User: The target is a DUF4268 domain-containing protein from Bacteroidota.

Target sequence: MYSKAETSRIRKEFWIRFGQYMKPVPNAAGRRINWPNYKTGVKDIYFRMRAERDFASIGIEITHSDTELQELFYDQFMQFKRILENQVGEEWTWKLHQENEFGQFISKVEKVKEGLNVMEEKDWPEIISFLKPRIIALDEFWDLVKPGFENY

Starting nanobody, numbered sequentially: QVQLQESGGGLVQPGGSLRLSCAASGFTFSKYNMYWVRQAPEKGLEWVSTISASRGRSYYKDSVKGRFTVSRDNAKNTLYLQMNSLKPEDAAQYYCAKDFFPLSLSYGSLDSRGQGTQVTVSS

All structures and outcomes here come from computational prediction rather than measurement.

The first trial combines K31->T in the binder's CDR1 with P102->H in CDR3. K31 grazes target Q79, and P102 has no consistent contact. What happens?

Expert: Predicted affinity increases, and this variant becomes the template, the design that further substitutions build on. T31 still grazes Q79 and H102 finds no lasting partner, so the contacts don't explain the gain.

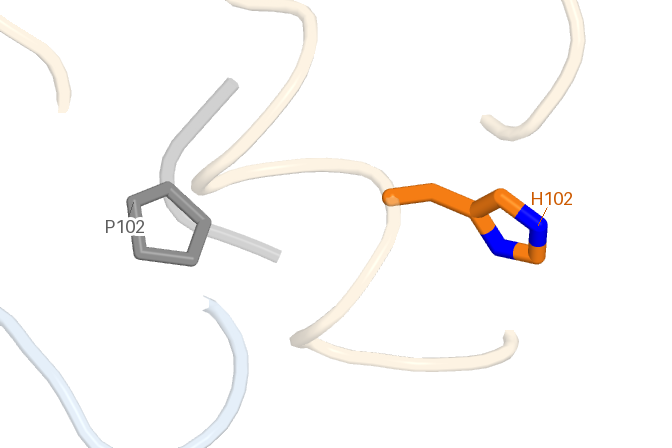
P102->H is overlaid with the old side chain gray and the new orange; target residues, blue in close-ups, are too distant to appear. Each close-up shows one of several predicted models, with close polar atoms joined by dashes; the description keeps to bonds found in a majority of the models.

User: What about S52->R in CDR2? The serine rests against target D75 and hydrogen-bonds to it.

Expert: Predicted binding is far weaker, and no reliable pose emerges. Although arginine complements aspartate's charge, it probably cannot fit where serine sits. S52 stays.

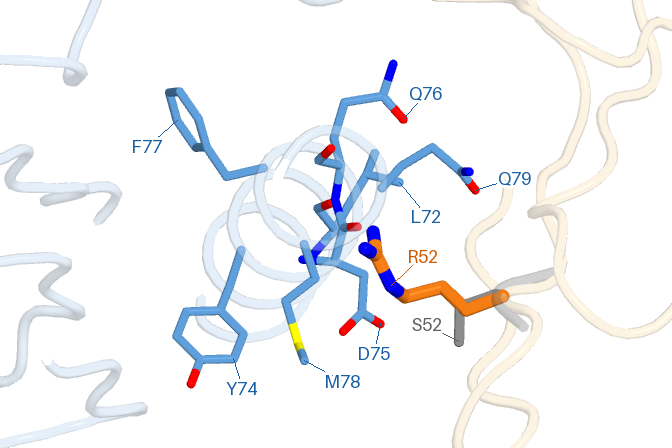
S52->R is overlaid on the earlier pose near target D75, Q76 and Q79.

User: In CDR3, F100 lies against target Y152. How does F100->M fare?

Expert: It is predicted to improve binding and joins the template. M100 keeps the Y152 contact, and its flexible hydrophobic chain may fit there more easily than a rigid ring.

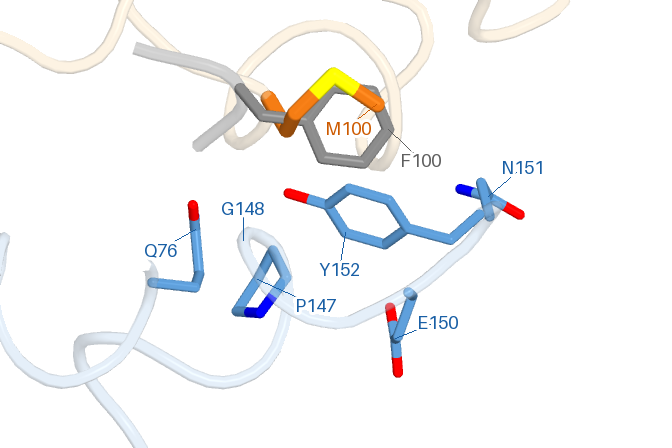
F100->M is shown with target Q76, N151 and Y152.

User: And Y59->R with S104->K? In CDR2, Y59 contacts target E68, E71, L72 and D75, hydrogen-bonding to D75 and the E71 backbone. In CDR3, S104 brushes target P147 and N151.

Expert: Predicted affinity decreases sharply, so neither is kept. The binder cannot be placed with confidence. Losing tyrosine's packing and hydrogen bonds is a plausible cause, though K104 may contribute.

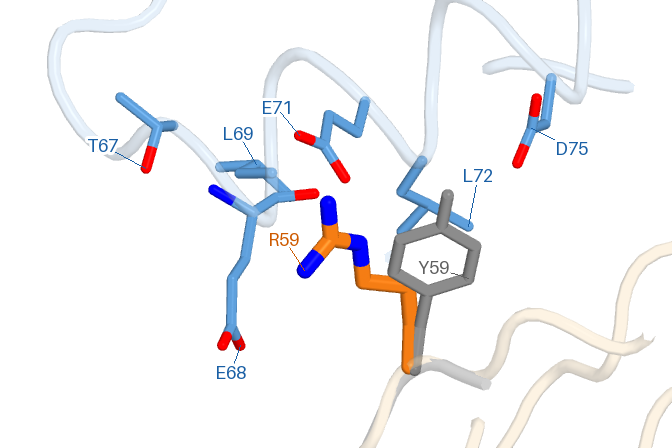
Y59->R is overlaid on the earlier pose beside target E71, L72 and D75.

User: What of R55->K with S104->T? In CDR2, R55 forms salt bridges with target E71 and D75 and leans on D75 and M78, while S104 skims target P147 and N151.

Expert: This is expected to be a much weaker binder, with no dependable pose, and the template stands. Lysine keeps the charge but may not span both acids as arginine does; threonine's branching could also be responsible.

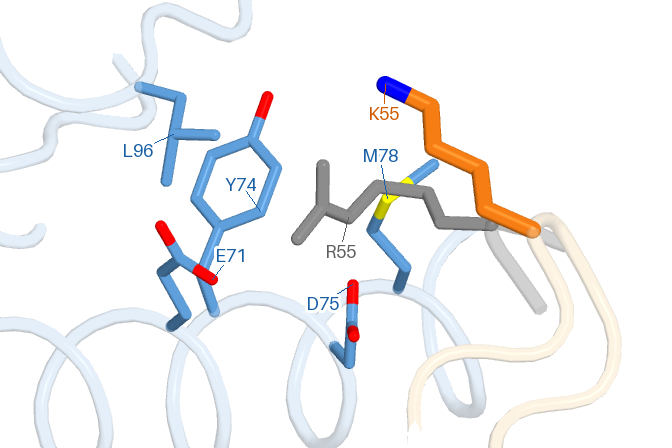
R55->K is overlaid on the earlier pose near target E71, D75 and M78.

User: L103 in CDR3 only just reaches target N151. What does L103->I do?

Expert: Predicted binding is essentially unchanged, so L103 stays. I103 has no persistent contact. Binder S104 gains a hydrogen bond to the target's P147 backbone and binder L105 settles against P147, apparently without net benefit.

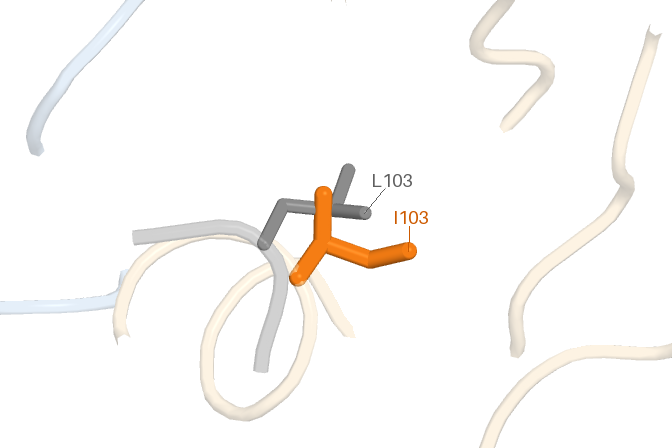
L103->I is shown with no target residue close enough to draw.

User: How about S54->Y in CDR2, where serine lightly touches target M78?

Expert: Predicted affinity stays about level, and the template keeps S54. Y54 packs against M78, which suggests there is room for a ring but little reward for it.

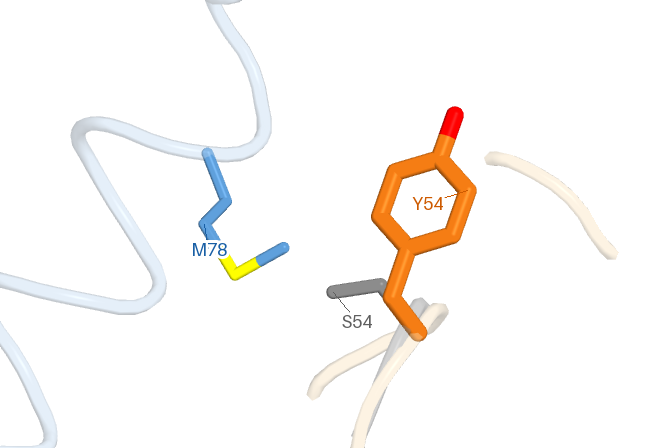
S54->Y is shown beside target M78.

User: Suppose CDR3 takes F101->Y and S104->N. F101 rests on target P147, and S104 brushes P147 and N151.

Expert: There is little change in predicted binding, and neither carries forward. Y101 hydrogen-bonds to the target's L144 backbone and contacts V145 and P147. N104 lies against target P147 and N151, hydrogen-bonding to N151 and the P147 and E150 backbones. Binder T31 adds a backbone hydrogen bond to target Q79, and binder L105 meets P147. The new bonds may merely repay the cost of displacing water.

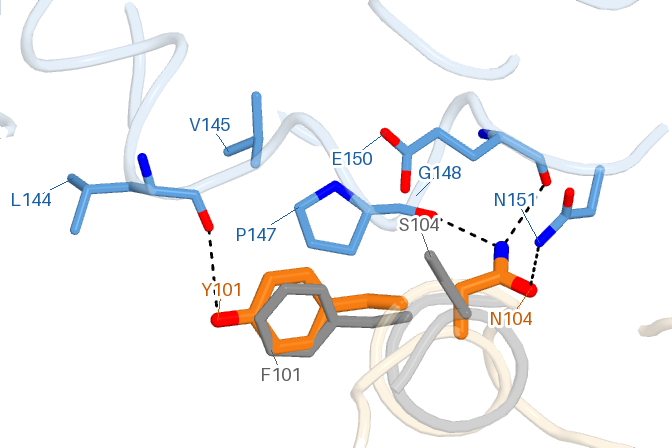
F101->Y and S104->N are shown with target L144, P147, E150 and N151.

User: What about S54->K with S104->I? These serines make only glancing contacts, the first with target M78 and the second with P147 and N151.

Expert: The pair is predicted to impair binding severely and is dropped. The pose shifts, and neither new residue holds a contact. Either the added charge or the branched hydrophobic group might disturb the fit.

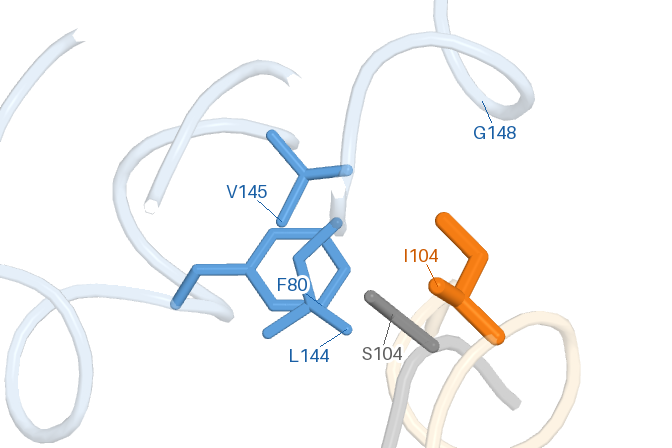
S104->I is overlaid in the new pose with target F80, L144, V145 and G148.

User: And Y32->R with S52->T? In CDR1, Y32 grazes target Q79, while S52 touches and hydrogen-bonds to target D75.

Expert: Predicted affinity decreases steeply, with no credible pose, so the template holds. Together with S52->R, this suggests tight space at position 52, but R32 could also be at fault.

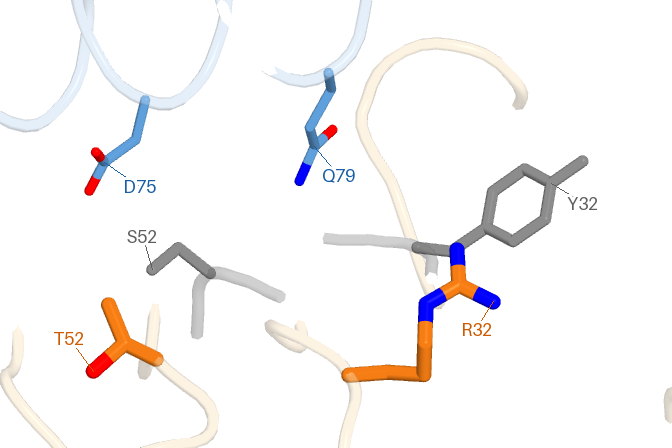
S52->T and Y32->R are shown with target D75 and Q79.

User: N33 in CDR1 hydrogen-bonds to the target's D75 backbone, rests on Q79 and bonds to it through its own backbone. What follows from N33->D?

Expert: Much weaker binding is predicted, and the pose is unresolved. Aspartate has a similar shape but lacks the amide donor and brings negative charge near D75, which likely explains the loss. N33 stays.

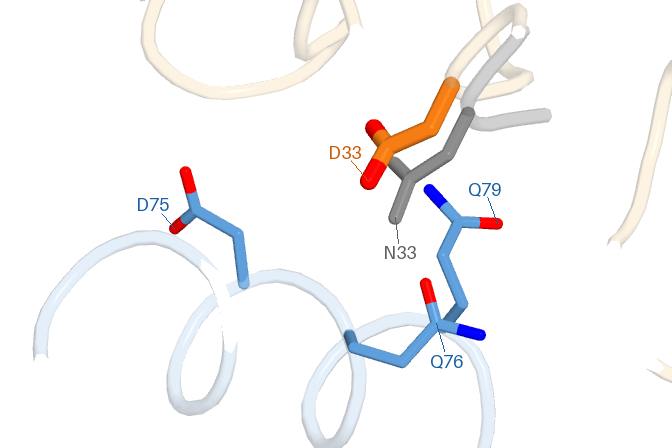
N33->D is shown with target D75, Q76 and Q79.

User: What about S54->A with H102->P, restoring the starting proline? S54 skims target M78, and H102 has no stable partner.

Expert: Predicted binding is stronger, and both enter the template. A54 still skims M78, while P102 brushes target P147 and N151. New packing appears between binder R55 and target Y74, binder M100 and target N151, and binder F101 and target G148. The loops may be better seated, though neither substitution can be credited alone.

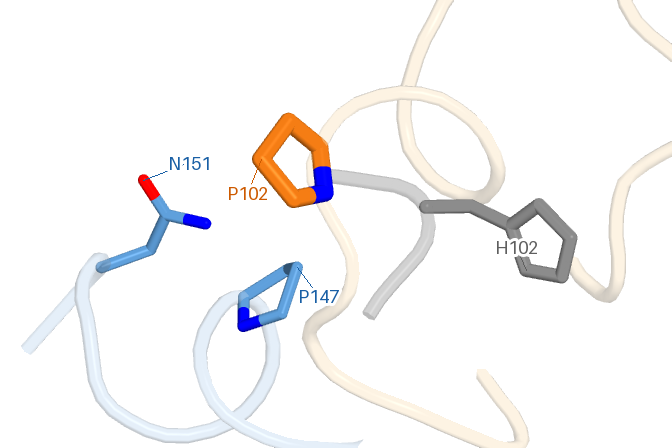
H102->P is shown with target P147 and N151.

User: Binder F101 now nestles against target F80, V145, P147 and G148. What does F101->T do?

Expert: It is predicted to impair binding, so F101 remains. T101 retains only the P147 contact and is probably too small and polar to cover this hydrophobic patch.

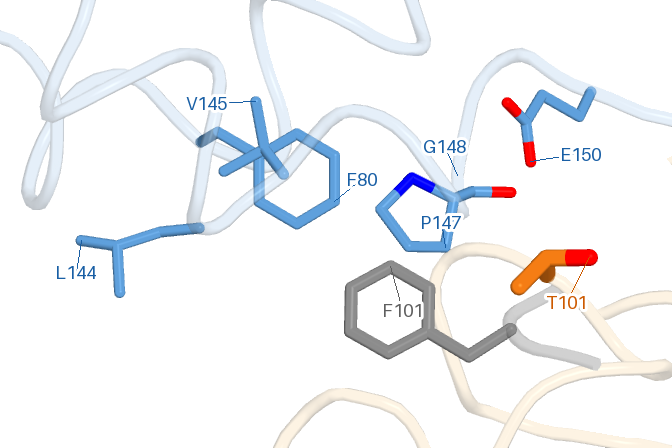
F101->T is shown with target F80, V145, P147 and G148.

User: And M100->S? The methionine contacts target N151 and Y152, and its backbone hydrogen-bonds to N151.

Expert: Predicted affinity decreases, and M100 is retained. S100 loses those contacts and only grazes target F80, while binder R55 loses its packing with target Y74. Since phenylalanine also reaches Y152, hydrophobic bulk seems useful here.

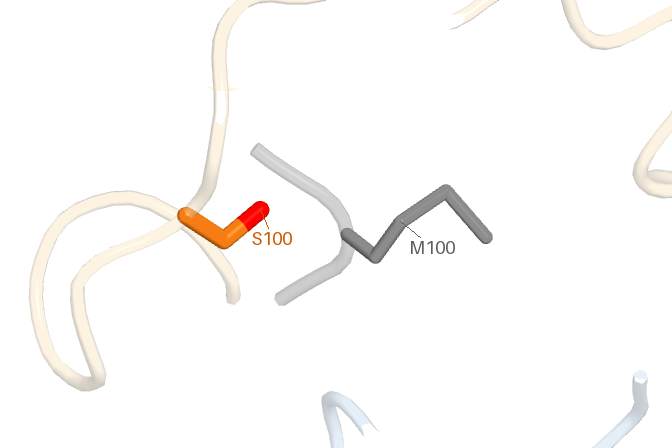
M100->S is overlaid in the new pose, with no target residue near enough to draw.

User: How do N33->Q and F101->L fare together? N33 hydrogen-bonds with target D75 and Q79, and F101 covers target F80, V145, P147 and G148.

Expert: The variant is expected to be a far weaker binder and is set aside. Q33 touches D75, hydrogen-bonds to target Q76 and keeps the backbone bond to Q79, while L101 covers only F80 and V145. Binder Y59 gains target E68, but binder S52 and R55 lose D75 and Y74, respectively. The longer amide may disrupt the network around D75, and leucine's reduced coverage may add to that.

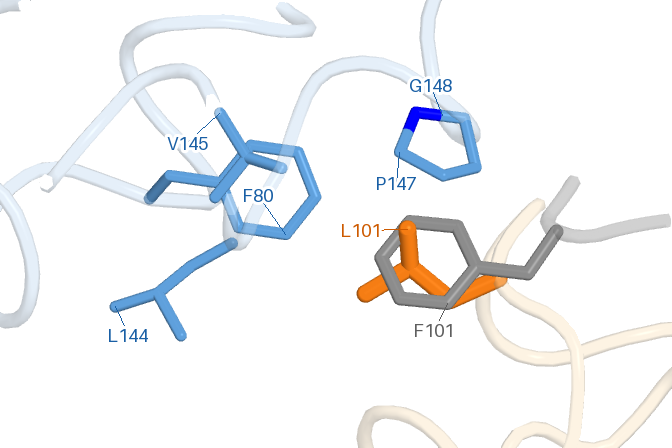
F101->L is shown with target F80, V145 and P147.

User: What about Y32->N with N33->Y? Y32 brushes target Q79, and N33 bonds with target D75 and Q79.

Expert: Predicted binding is much weaker, leaving the template as it is. No trustworthy pose emerges. A bulky ring probably fits poorly at position 33, although losing Y32 may matter too.

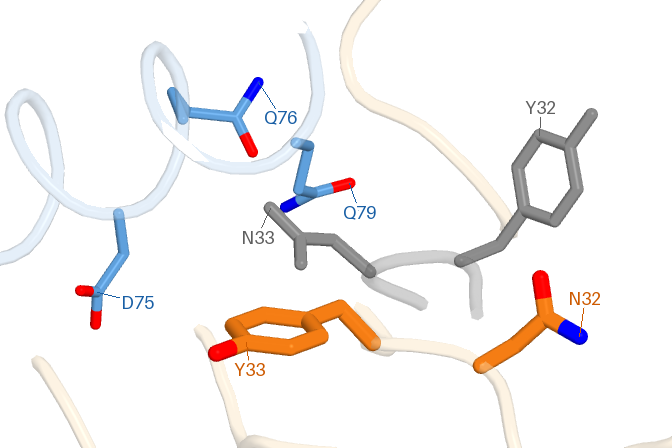
N33->Y and Y32->N are shown with target D75, Q76 and Q79.

User: And T31->D with A54->I? T31 lightly touches target Q79, as A54 does target M78.

Expert: Predicted affinity decreases, so neither is adopted. D31 still grazes Q79, I54 presses on M78 and binder Y35 gains packing with target Q76, but binder M100 loses its packing with target N151. Bulk alone at position 54 is an unlikely cause, since tyrosine is tolerated. Branching, or extra negative charge facing an acidic target, may be responsible.

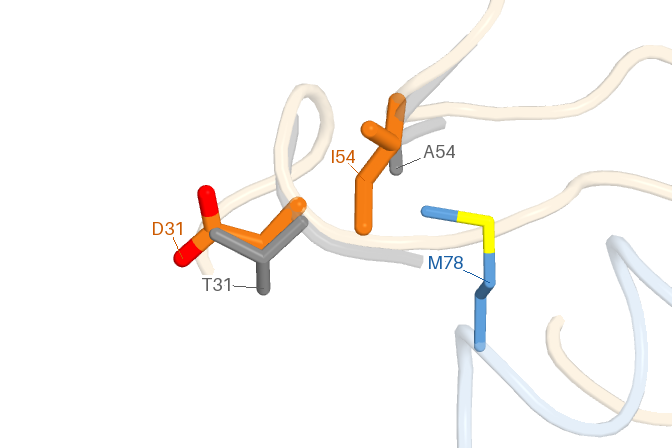
A54->I and T31->D are shown with target M78.

User: Which design is best overall, and what does this target want?

Expert: The best carries K31->T, S54->A and F100->M, and its predicted binding is far stronger than the starting design's. Confidence in its modelled interface is moderate.

Final sequence: QVQLQESGGGLVQPGGSLRLSCAASGFTFSTYNMYWVRQAPEKGLEWVSTISAARGRSYYKDSVKGRFTVSRDNAKNTLYLQMNSLKPEDAAQYYCAKDMFPLSLSYGSLDSRGQGTQVTVSS

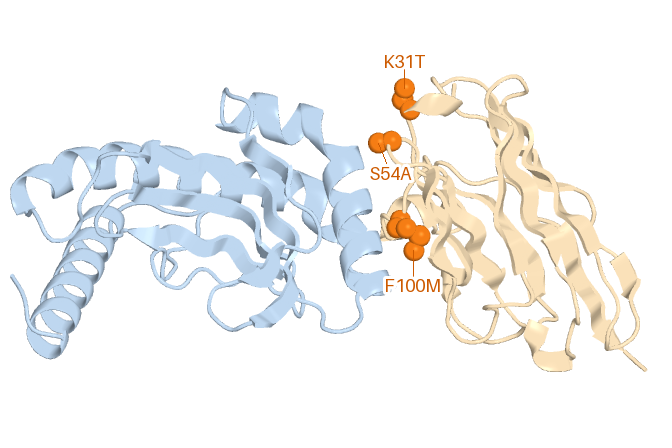
The final complex shows the target in pale blue, the binder in pale orange and side chains differing from the start as orange spheres.

The predictions favor positive charge facing the target's acidic helix: binder R55 pairs with E71 and D75, binder R57 with E71, and binder K65 with E68. Around target D75, they favor a hydrogen-bond network from the binder's small S52, short amide N33 and aromatic Y59. Binder Y35 bonds to target Q76, while binder W47 and T50 cover target L72.

In CDR3, they favor a flexible hydrophobic residue at 100 against target N151 and Y152, and an aromatic ring at 101 over target F80, V145, P147 and G148. They disfavor arginine at binder position 52, an acid at 33 and small polar residues at 100 or 101, and paired substitutions suggest caution in replacing R55 or Y59. Extra contacts at 54 or 104 bring no evident predicted gain.